# Reading a nanobody interface with acyl-CoA thioesterase, swap by swap

The target is an acyl-CoA thioesterase from Betaproteobacteria.

Target sequence: MTDAQTGFESISGRHACEVQWGDCDPAGIIFYPTYFRWFDAATWAFFAAVGYGARRMRAEGLAMPLVSANCEFQRPAEQGDRCEVRSRIVRFGGKSFVVEHEVVREDGVVLARGSETRVWGKHIAGPGSPMKGQVIGEELKMLFQRRSG

Starting nanobody, numbered sequentially rather than by an antibody scheme: EVQLLESGGGEVQPGGSLRLSCAASGFTLSSWVASWYRQAPGKQREWVSTINTDGQIGYAESVKGRFTISRDNAKNTLYLQMSSLRAEDTAVYYCATHEVLLGSRVNRLAYIYWGQGTLVTVKP

Folding the sequences together gives this model.
Amino acid sequence: MTDAQTGFESISGRHACEVQWGDCDPAGIIFYPTYFRWFDAATWAFFAAVGYGARRMRAEGLAMPLVSANCEFQRPAEQGDRCEVRSRIVRFGGKSFVVEHEVVREDGVVLARGSETRVWGKHIAGPGSPMKGQVIGEELKMLFQRRSG
Amino acid sequence: EVQLLESGGGEVQPGGSLRLSCAASGFTLSSWVASWYRQAPGKQREWVSTINTDGQIGYAESVKGRFTISRDNAKNTLYLQMSSLRAEDTAVYYCATHEVLLGSRVNRLAYIYWGQGTLVTVKP
């Protein structure tokens, strides 16, 4: 998927998930907040995969607090379903970015789609201090850019 | 064990040139993201340049047109060719590297590794 205005096309992150017993309602169907936990984990895994893991983020005072999230539920998932959250950066704004997620069961069925809007943040004075959004520059953007043919 | 060893720093007049080297061992440099950073006294470490696993290259605006990143896969070595050096380029230069671990079944962490740094001094 390419942002036609900027020519940006994201690489794909992949994060394996399995519906656990405790993720389900009494009918054995996934309880909807589970998808948001999966989105969060997938975003962190995606950033870790390109070199911005939790250790580095802490050392550099970086954060990516959530502004908004949404999810559209396509099909129910059941305890034991093996899934993959597929993620990509839809766009980078000045100090924020949008991650799109698609939850795909191992048989290829799309179970849910959603997105997260997050700020690229930096703590003013180290961990626990107030955080400000920071300009997203080429250093970060190039790590997510798919190589053009 | 992953190791990075910078060399090539020194003292130079304004407008001069230097070539920094970062010898890598314990991994294949061409398969990892490789970067140069620098830190001037009293300042935060700042990004200088990166060469990605797919060969894409990026530069900080302050060095664009003056610095060239490259690597020699046969020598497993990263380079930074610096030209038109200015007093504000004075800093300790660090190379850094990390894997890109894209895959749903990857169960290990990609760490960023840093060298010890090499000092570049551009005389006023």
């Amino acid at each position: 998927m390419t942002d036609a205005q900027t020519g940006f096309e994201s690489i794909s992150g992949r994060h394996a998930c399995e519906v656990q017993w405790g993720d389900c309602d009494p009918a054995g169907i996934i309880f909807y907040p589970t998808y948001f936990r999966w989105f969060d984990a997938a975003t962190w895994a995606f950033f870790a995969a390109v070199g911005y893991g939790a250790r580095r983020m802490r050392a550099e005072g970086l954060a990516m607090p959530l502004v908004s999230a949404n999810c559209e539920f396509q099909r129910p998932a059941e305890q034991g379903d093996r899934c993959e959250v597929r993620s990509r950066i839809v766009r980078f704004g000045g100090k924020s970015f949008v991650v799109e997620h698609e939850v795909v069961r191992e048989d290829g069925v799309v179970l849910a789609r959603g997105s997260e809007t997050r700020v690229w943040g930096k703590h003013i004075a180290g961990p626990g201090s107030p955080m400000k959004g920071q300009v997203i520059g080429e250093e970060l953007k190039m790590l997510f850019q798919r190589r053009s043919g | 064990e992953v190791q990075l060893l910078e060399s090539g720093g020194g003292e130079v007049q304004p407008g001069g040139s230097l070539r920094l080297s970062c010898a890598a061992s314990g991994f294949t440099l061409s398969s990892w993201v490789a970067s140069w950073y620098r830190q001037a006294p009293g300042k935060q470490r700042e990004w200088v340049s990166t060469i990605n696993t797919d060969g894409q290259i990026g530069y900080a605006e302050s060095v664009k047109g003056r610095f060239t990143i490259s690597r020699d896969n046969a020598k497993n070595t990263l380079y930074l060719q610096m030209s038109s050096l200015r007093a504000e380029d004075t800093a300790v230069y660090y190379c850094a590297t990390h894997e890109v671990l894209l895959g749903s079944r990857v169960n290990r962490l990609a760490y960023i590794y840093w060298g010890q740094g090499t000092l570049v001094t551009v005389k006023p």

Every structure and every effect on binding described here is computed, not measured.

## The CDR2 loop, with swaps in CDR3

What happens when the binder takes Gln56Asn in CDR2 and Ser104Ala in CDR3? The pair is predicted to impair binding. Beforehand, Gln56 only grazes target Met142, Gln145 and Arg147, while binder Ser104 rests against target Arg14 and Glu84 and hydrogen-bonds to the latter. Alanine has no hydroxyl for such a bond, but the variant cannot be placed reliably, so the cause stays open. The starting design remains the running best.

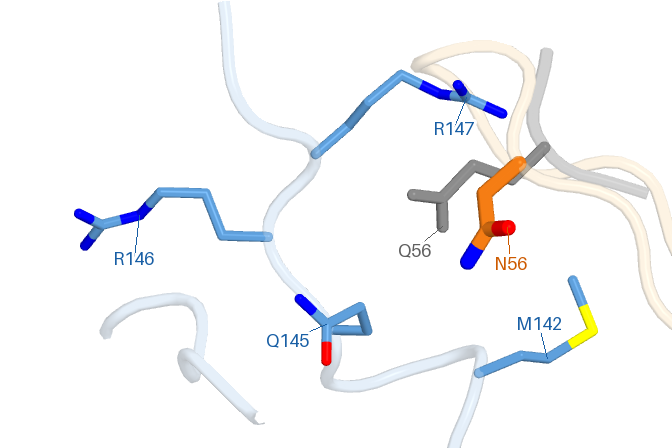
Gln56Asn near target Met142, Gln145 and Arg147, with the old side chain gray, the new one orange and target residues blue. Throughout, dashed lines are the polar contacts of just the one model drawn; the text goes by what most predictions agree on, which may be fewer bonds.

What if Gln56Asn comes with Asn52Met instead? This step is expected to enhance affinity greatly. Binder position 52 trades a hydrogen bond to the backbone of target Met142 for packing against target Met142 and Leu143, and the binder's new Asn56 settles against target Phe8. Flexible, nonpolar methionine plausibly suits that greasy patch, though it is never tried alone. Both swaps enter the running best.

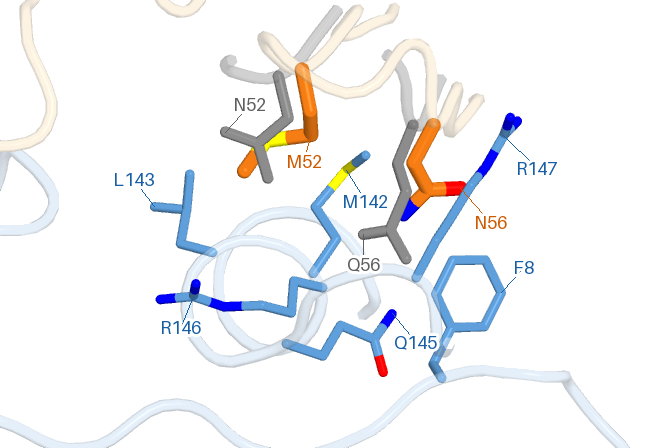
Gln56Asn and Asn52Met with target Phe8, Met142, Leu143 and Arg147.

How does Gly55Tyr fare in the same loop? The variant is predicted to bind worse and is set aside. Tyrosine merely brushes target Arg147, as glycine does, while over in CDR3, binder Ser104 loses its packing against target Arg14 and Glu84. The ring gains nothing locally and may shift how the binder sits.

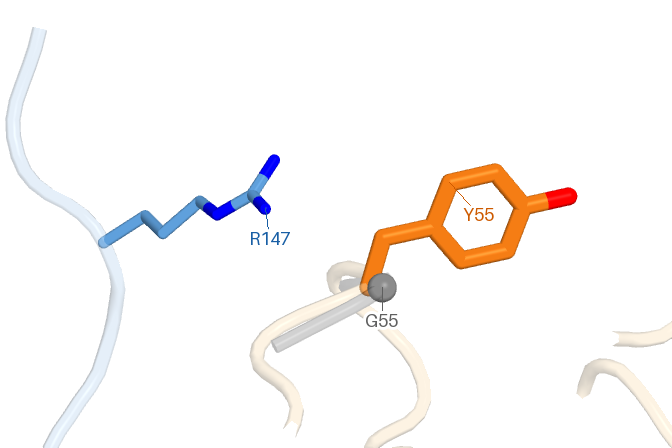
Gly55Tyr beside target Arg147.

What do Tyr59His and Gly103Tyr do together? They are predicted to be very harmful, and neither is kept. In the running best, Tyr59 lightly touches target Glu138, and binder Gly103 skims target Arg14. A ring in place of glycine could crowd CDR3, but those faint contacts explain little, and the variant has no dependable modelled position.

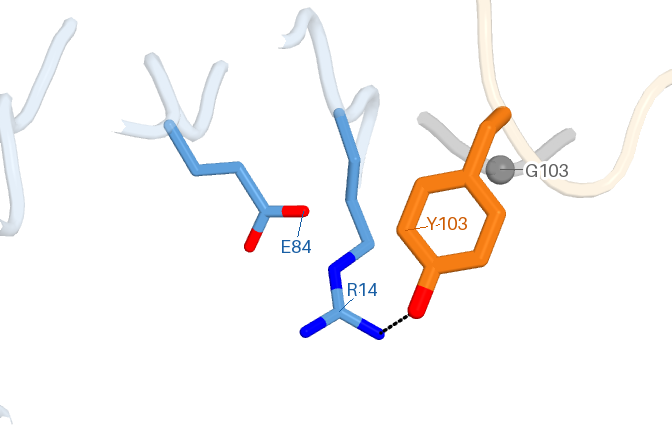
Gly103Tyr near target Arg14 and Glu84.

## The base and tip of CDR3, and the CDR2 turn

What does His98Ser do on its own? It is expected to reduce affinity sharply, so histidine stays. Binder His98 lies against target Gly51, in a loop where the lack of a side chain lets a flat ring approach the backbone. Serine is probably too small to reproduce that fit, although no trustworthy structure of the variant shows this.

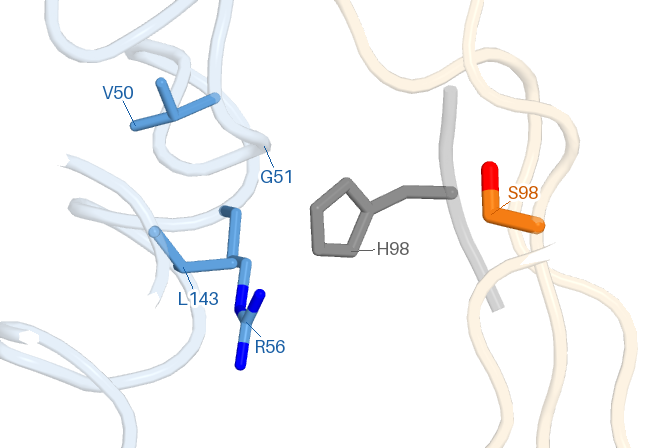
His98Ser among target Val50, Gly51, Arg56 and Leu143.

How does CDR3 respond to the charges of Val100Lys and Leu102Glu? The step is predicted to impair binding and is not carried forward. Val100 grazes target Ala49, whereas lysine finds no lasting partner. Binder Leu102 contacts target Ile11 and Phe46, but glutamate keeps only Ile11, suggesting a poor match to this nonpolar spot. Binder Ser104 also lets go of target Arg14 and Glu84, and new contacts along target Ala48 to Val50 apparently do not compensate.

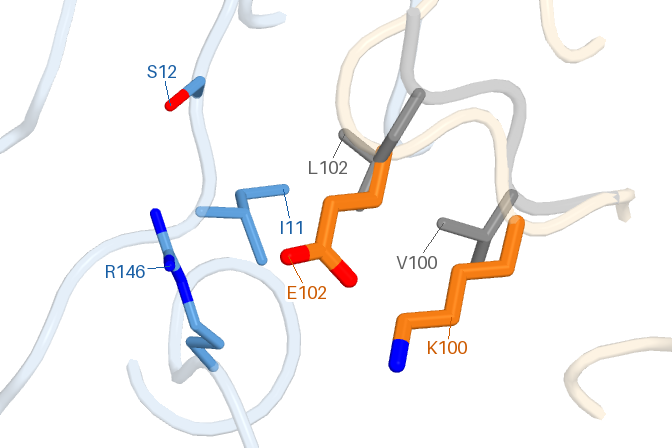
Leu102Glu and Val100Lys with target Ile11, Ser12 and Arg146, the old binder overlaid on the new pose.

Back in CDR2, what comes of Gly55Gln? This swap is predicted to be harmful, and glycine is retained. Glutamine makes no stable contact where glycine brushes target Arg147, and binder Ser104 loses its hold on target Glu84. Since tyrosine also disturbs Ser104, the turn may rely on backbone angles that glycine adopts most easily.

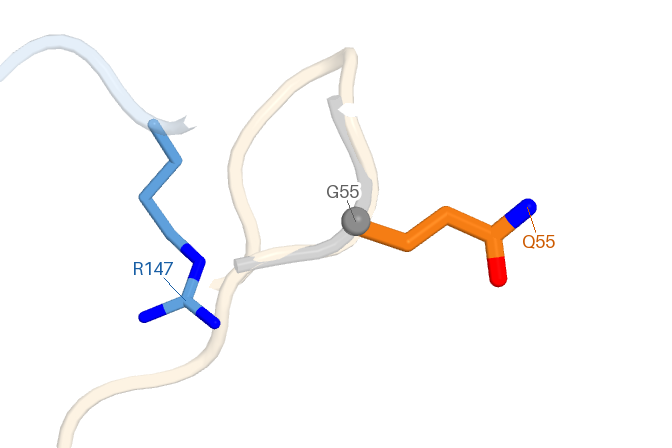
Gly55Gln next to target Arg147.

What about His98Val combined with Gly103Glu? The design is predicted to bind far worse, leaving the running best unchanged. The swaps replace the ring lying on target Gly51 and the glycine near target Arg14, and the resulting placement is too uncertain to interpret. Losing histidine could be enough, given His98Ser, but the glutamate may contribute.

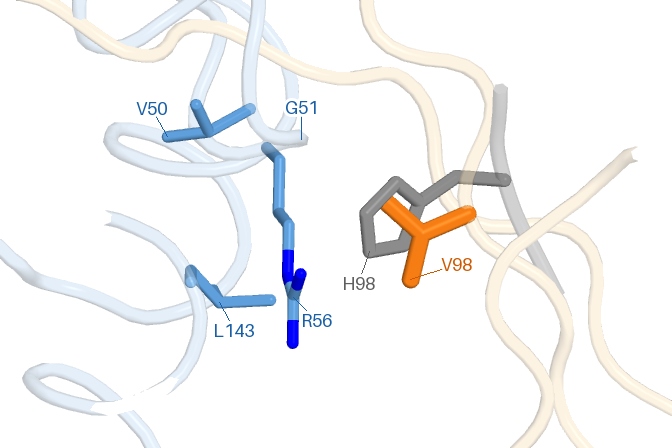
His98Val overlaid on the earlier design's pose, with target Val50, Gly51, Arg56 and Leu143.

## Around the target's arginines

What follows from Tyr111Glu, late in CDR3? It is predicted to improve binding, and it joins the running best. Tyrosine simply leans on target Arg55, whereas glutamate forms a salt bridge with it. This lone swap suggests that the positively charged arginine is better met by an opposite charge than by an aromatic ring.

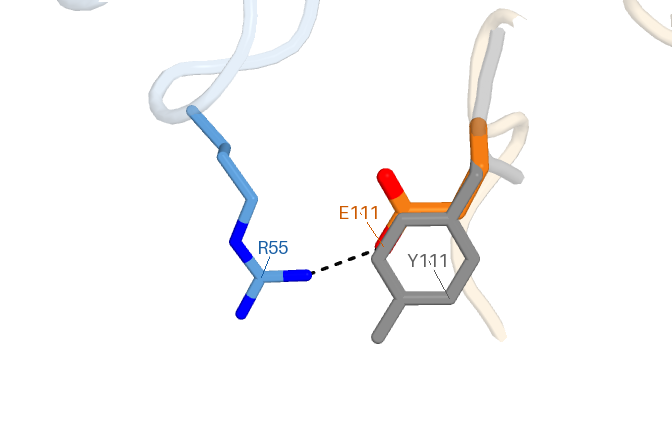
Tyr111Glu facing target Arg55.

Where do Ser104Asp and Leu109Ser lead? Together they are expected to enhance affinity, and both are kept. By now Ser104 only skims target Arg14, Ala16 and Glu84, and aspartate holds no steady contact. Binder Ser109 just reaches target Ala48 and Gly53, where leucine has no regular partner.

The clearer changes lie elsewhere. Binder Leu101 now presses on target Ala49, and binder Ala110 makes a backbone-to-backbone hydrogen bond with target Ala48. The loop may be settling more closely against this helix, though neither swap can be credited separately.

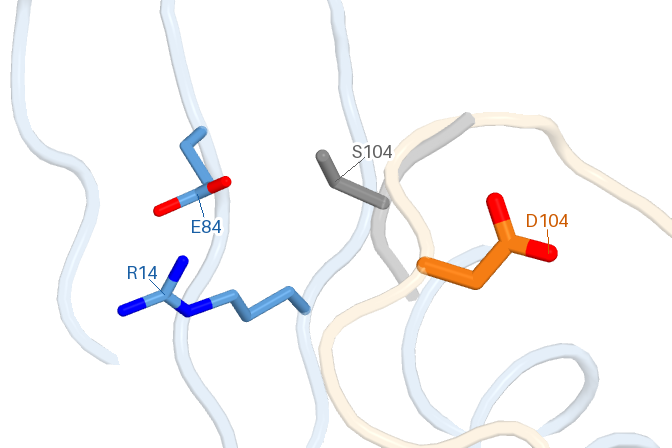
Ser104Asp with target Arg14 and Glu84.

What is the effect of Val33Ile in CDR1 with Asp54Ser in CDR2? The step is predicted to impair binding severely, and it is dropped. Isoleucine sits against target Leu143, which valine hardly reaches. Serine still touches target Arg147 but loses the salt bridge that binder Asp54 makes there. That lost charge pair is a likely cause, although crowding by isoleucine cannot be excluded.

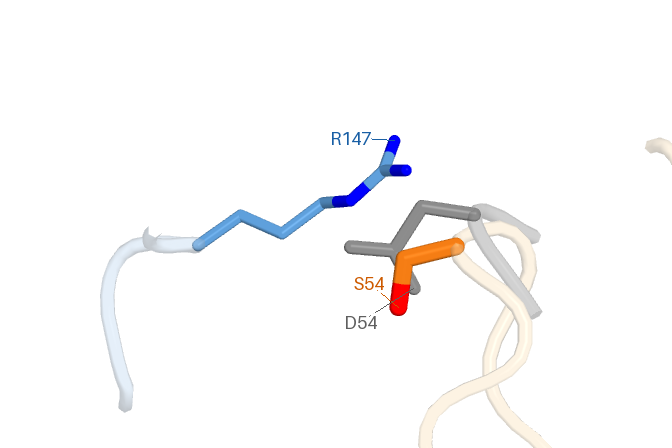
Asp54Ser beside target Arg147.

## Facing the target's Gly51 loop

How do His98Ile and Glu99Asp fare? They are expected to reduce affinity greatly, so the running best stands. His98 covers target Gly51, and binder Glu99 lightly touches target Ala49, Val50 and Gly51. A branched side chain and a shorter acid may fit this stretch poorly, but there is no reliable arrangement to inspect.

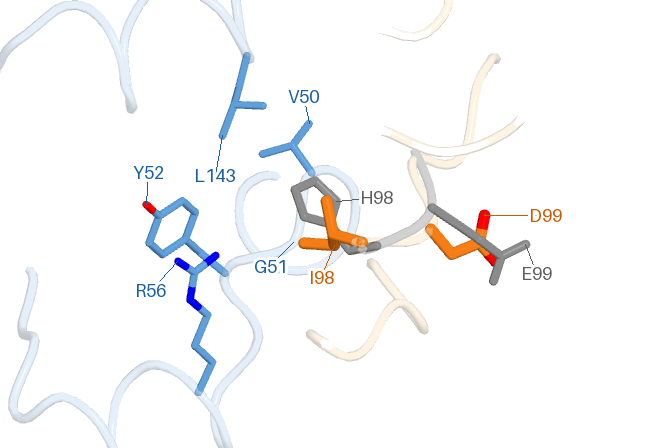
His98Ile and Glu99Asp overlaid on the earlier design's pose, near target Val50, Gly51, Tyr52 and Arg56.

And if Ile57Met is paired with His98Leu? This variant is predicted to bind much worse and is discarded. Ile57 has only glancing contact with target Glu138 and Met142, so suspicion falls on the ring removed from target Gly51. That remains an inference, because the new contacts cannot be assigned with confidence.

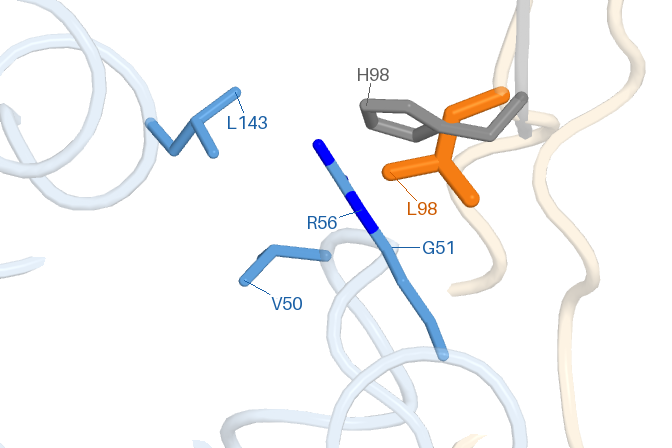
His98Leu placed on the earlier design's pose, with target Val50, Gly51, Arg56 and Leu143.

What do the aromatic swaps His98Tyr and Glu111Trp bring? They are predicted to be strongly harmful, and neither is adopted. Tyrosine spreads over target Val50 as well as Gly51. Tryptophan lies against target Arg55, which binder Glu111 only grazes at this stage. Meanwhile, binder Leu101 loses its packing on target Ala49. The larger rings may displace the loop, a reminder that added local contact need not improve predicted affinity.

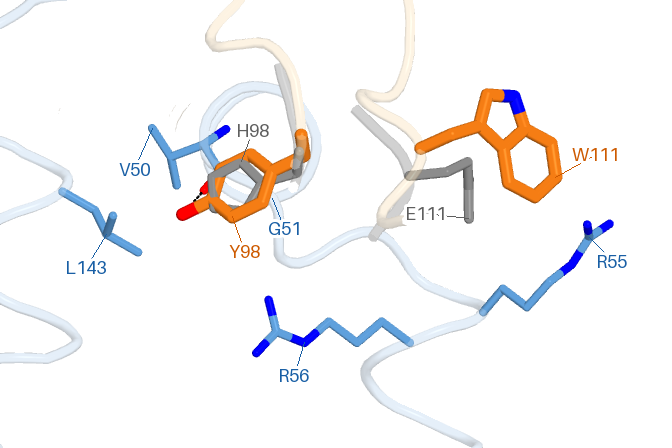
His98Tyr and Glu111Trp with target Val50, Gly51, Arg55 and Arg56.

How about the polar pair His98Asn and Glu99Thr? The step is expected to reduce affinity steeply and is left behind. No credible placement emerges to show what becomes of the contacts around target Gly51. Asparagine can mimic some of histidine's hydrogen bonding but lacks its ring, so polarity alone may be insufficient, though the threonine clouds that reading.

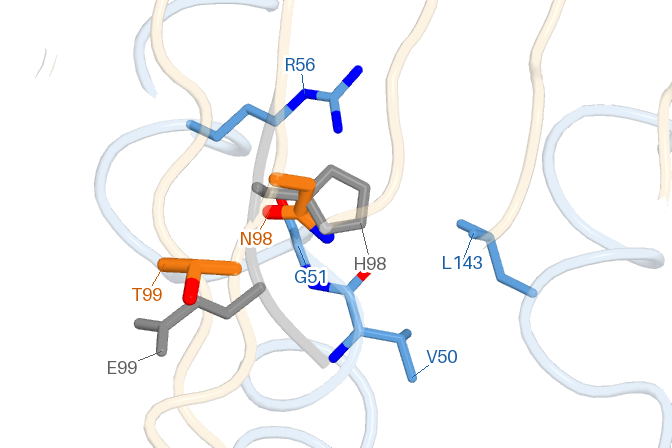
His98Asn and Glu99Thr superimposed on the earlier design's pose, near target Val50, Gly51 and Arg56.

## The CDR3 leucines and the flank of CDR2

What results from Gly58Val with Leu101Phe? The pair is predicted to impair binding heavily, and the running best is unchanged. Gly58 skirts target Glu138 and Met142, while binder Leu101 nestles against target Ala49 and shares a backbone hydrogen bond with it. Either larger side chain might run out of room, but the variant's position is too doubtful to tell.

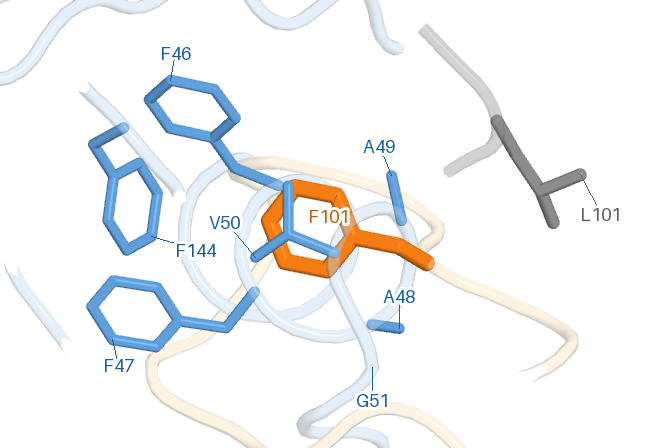
Leu101Phe overlaid on the earlier design's pose, beside target Phe46 through Gly51 and Phe144.

What happens with Asn56Glu and Leu102Tyr? The design is predicted to bind worse, so both swaps are dropped. Asn56 by now rests on target Arg147 and hydrogen-bonds to it, whereas glutamate only brushes target Met142 and Gln145. Tyrosine keeps leucine's contact with target Ile11, adds target Val50 and Arg146, and hydrogen-bonds to the backbone of target Leu143. The loss at Arg147 may outweigh these gains, but the effects are not separated.

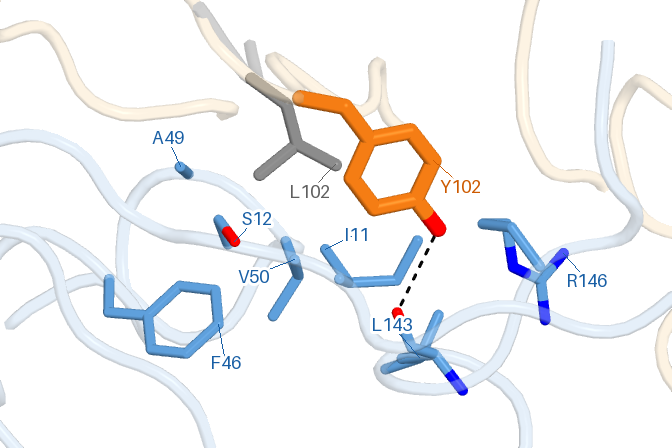
Leu102Tyr among target Ile11, Val50, Leu143 and Arg146.

## The whole interface

The best design overall carries Asn52Met, Gln56Asn, Ser104Asp, Leu109Ser and Tyr111Glu. It is predicted to bind far better than the start, and its interface is modelled with confidence.

Final sequence: EVQLLESGGGEVQPGGSLRLSCAASGFTLSSWVASWYRQAPGKQREWVSTIMTDGNIGYAESVKGRFTISRDNAKNTLYLQMSSLRAEDTAVYYCATHEVLLGDRVNRSAEIYWGQGTLVTVKP

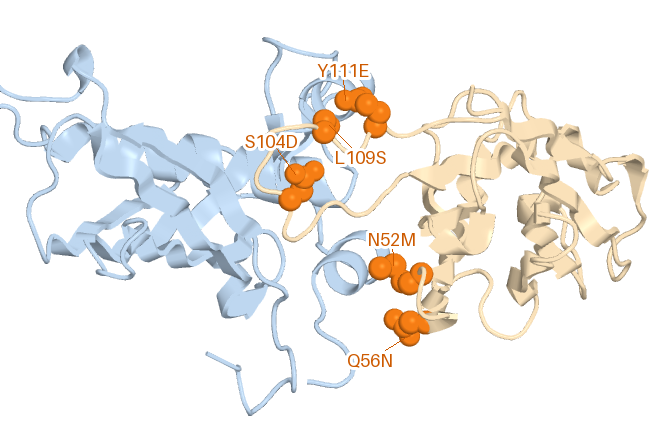
The whole final complex, with the target pale blue, the binder pale orange and side chains that differ from the start as orange spheres.

In CDR2, the predictions favor nonpolar packing on target Met142 and Leu143, supplied by binder Met52, with binder Thr50 also touching Met142. Target Arg147 is best met by an acid at binder position 54 and a short amide at 56. The framework takes part too, although it is never varied: binder Tyr37 hydrogen-bonds to target Arg56 and Glu139, and binder Trp47 lies on target Glu138 and Glu139.

In CDR3, they favor histidine at 98 against target Gly51, leucine at 101 on target Ala49 and leucine at 102 on target Ile11. Backbone hydrogen bonds tie binder Leu101 and Ala110 to target Ala49 and Ala48, and binder Ile112 rests on target Arg56. Glutamate is preferred at binder position 111, although its salt bridge to target Arg55 does not persist in the final model. Binder Asp104 and Ser109 are favored as a pair, perhaps through loop shape.

The predictions argue against replacing binder His98, since every variant that does so is expected to bind far worse, and against adding a long or bulky side chain at binder Gly55. With less certainty, because the swaps come in pairs, they also discourage removing the charge of binder Asp54 or enlarging binder Gly58, Leu101 or Gly103.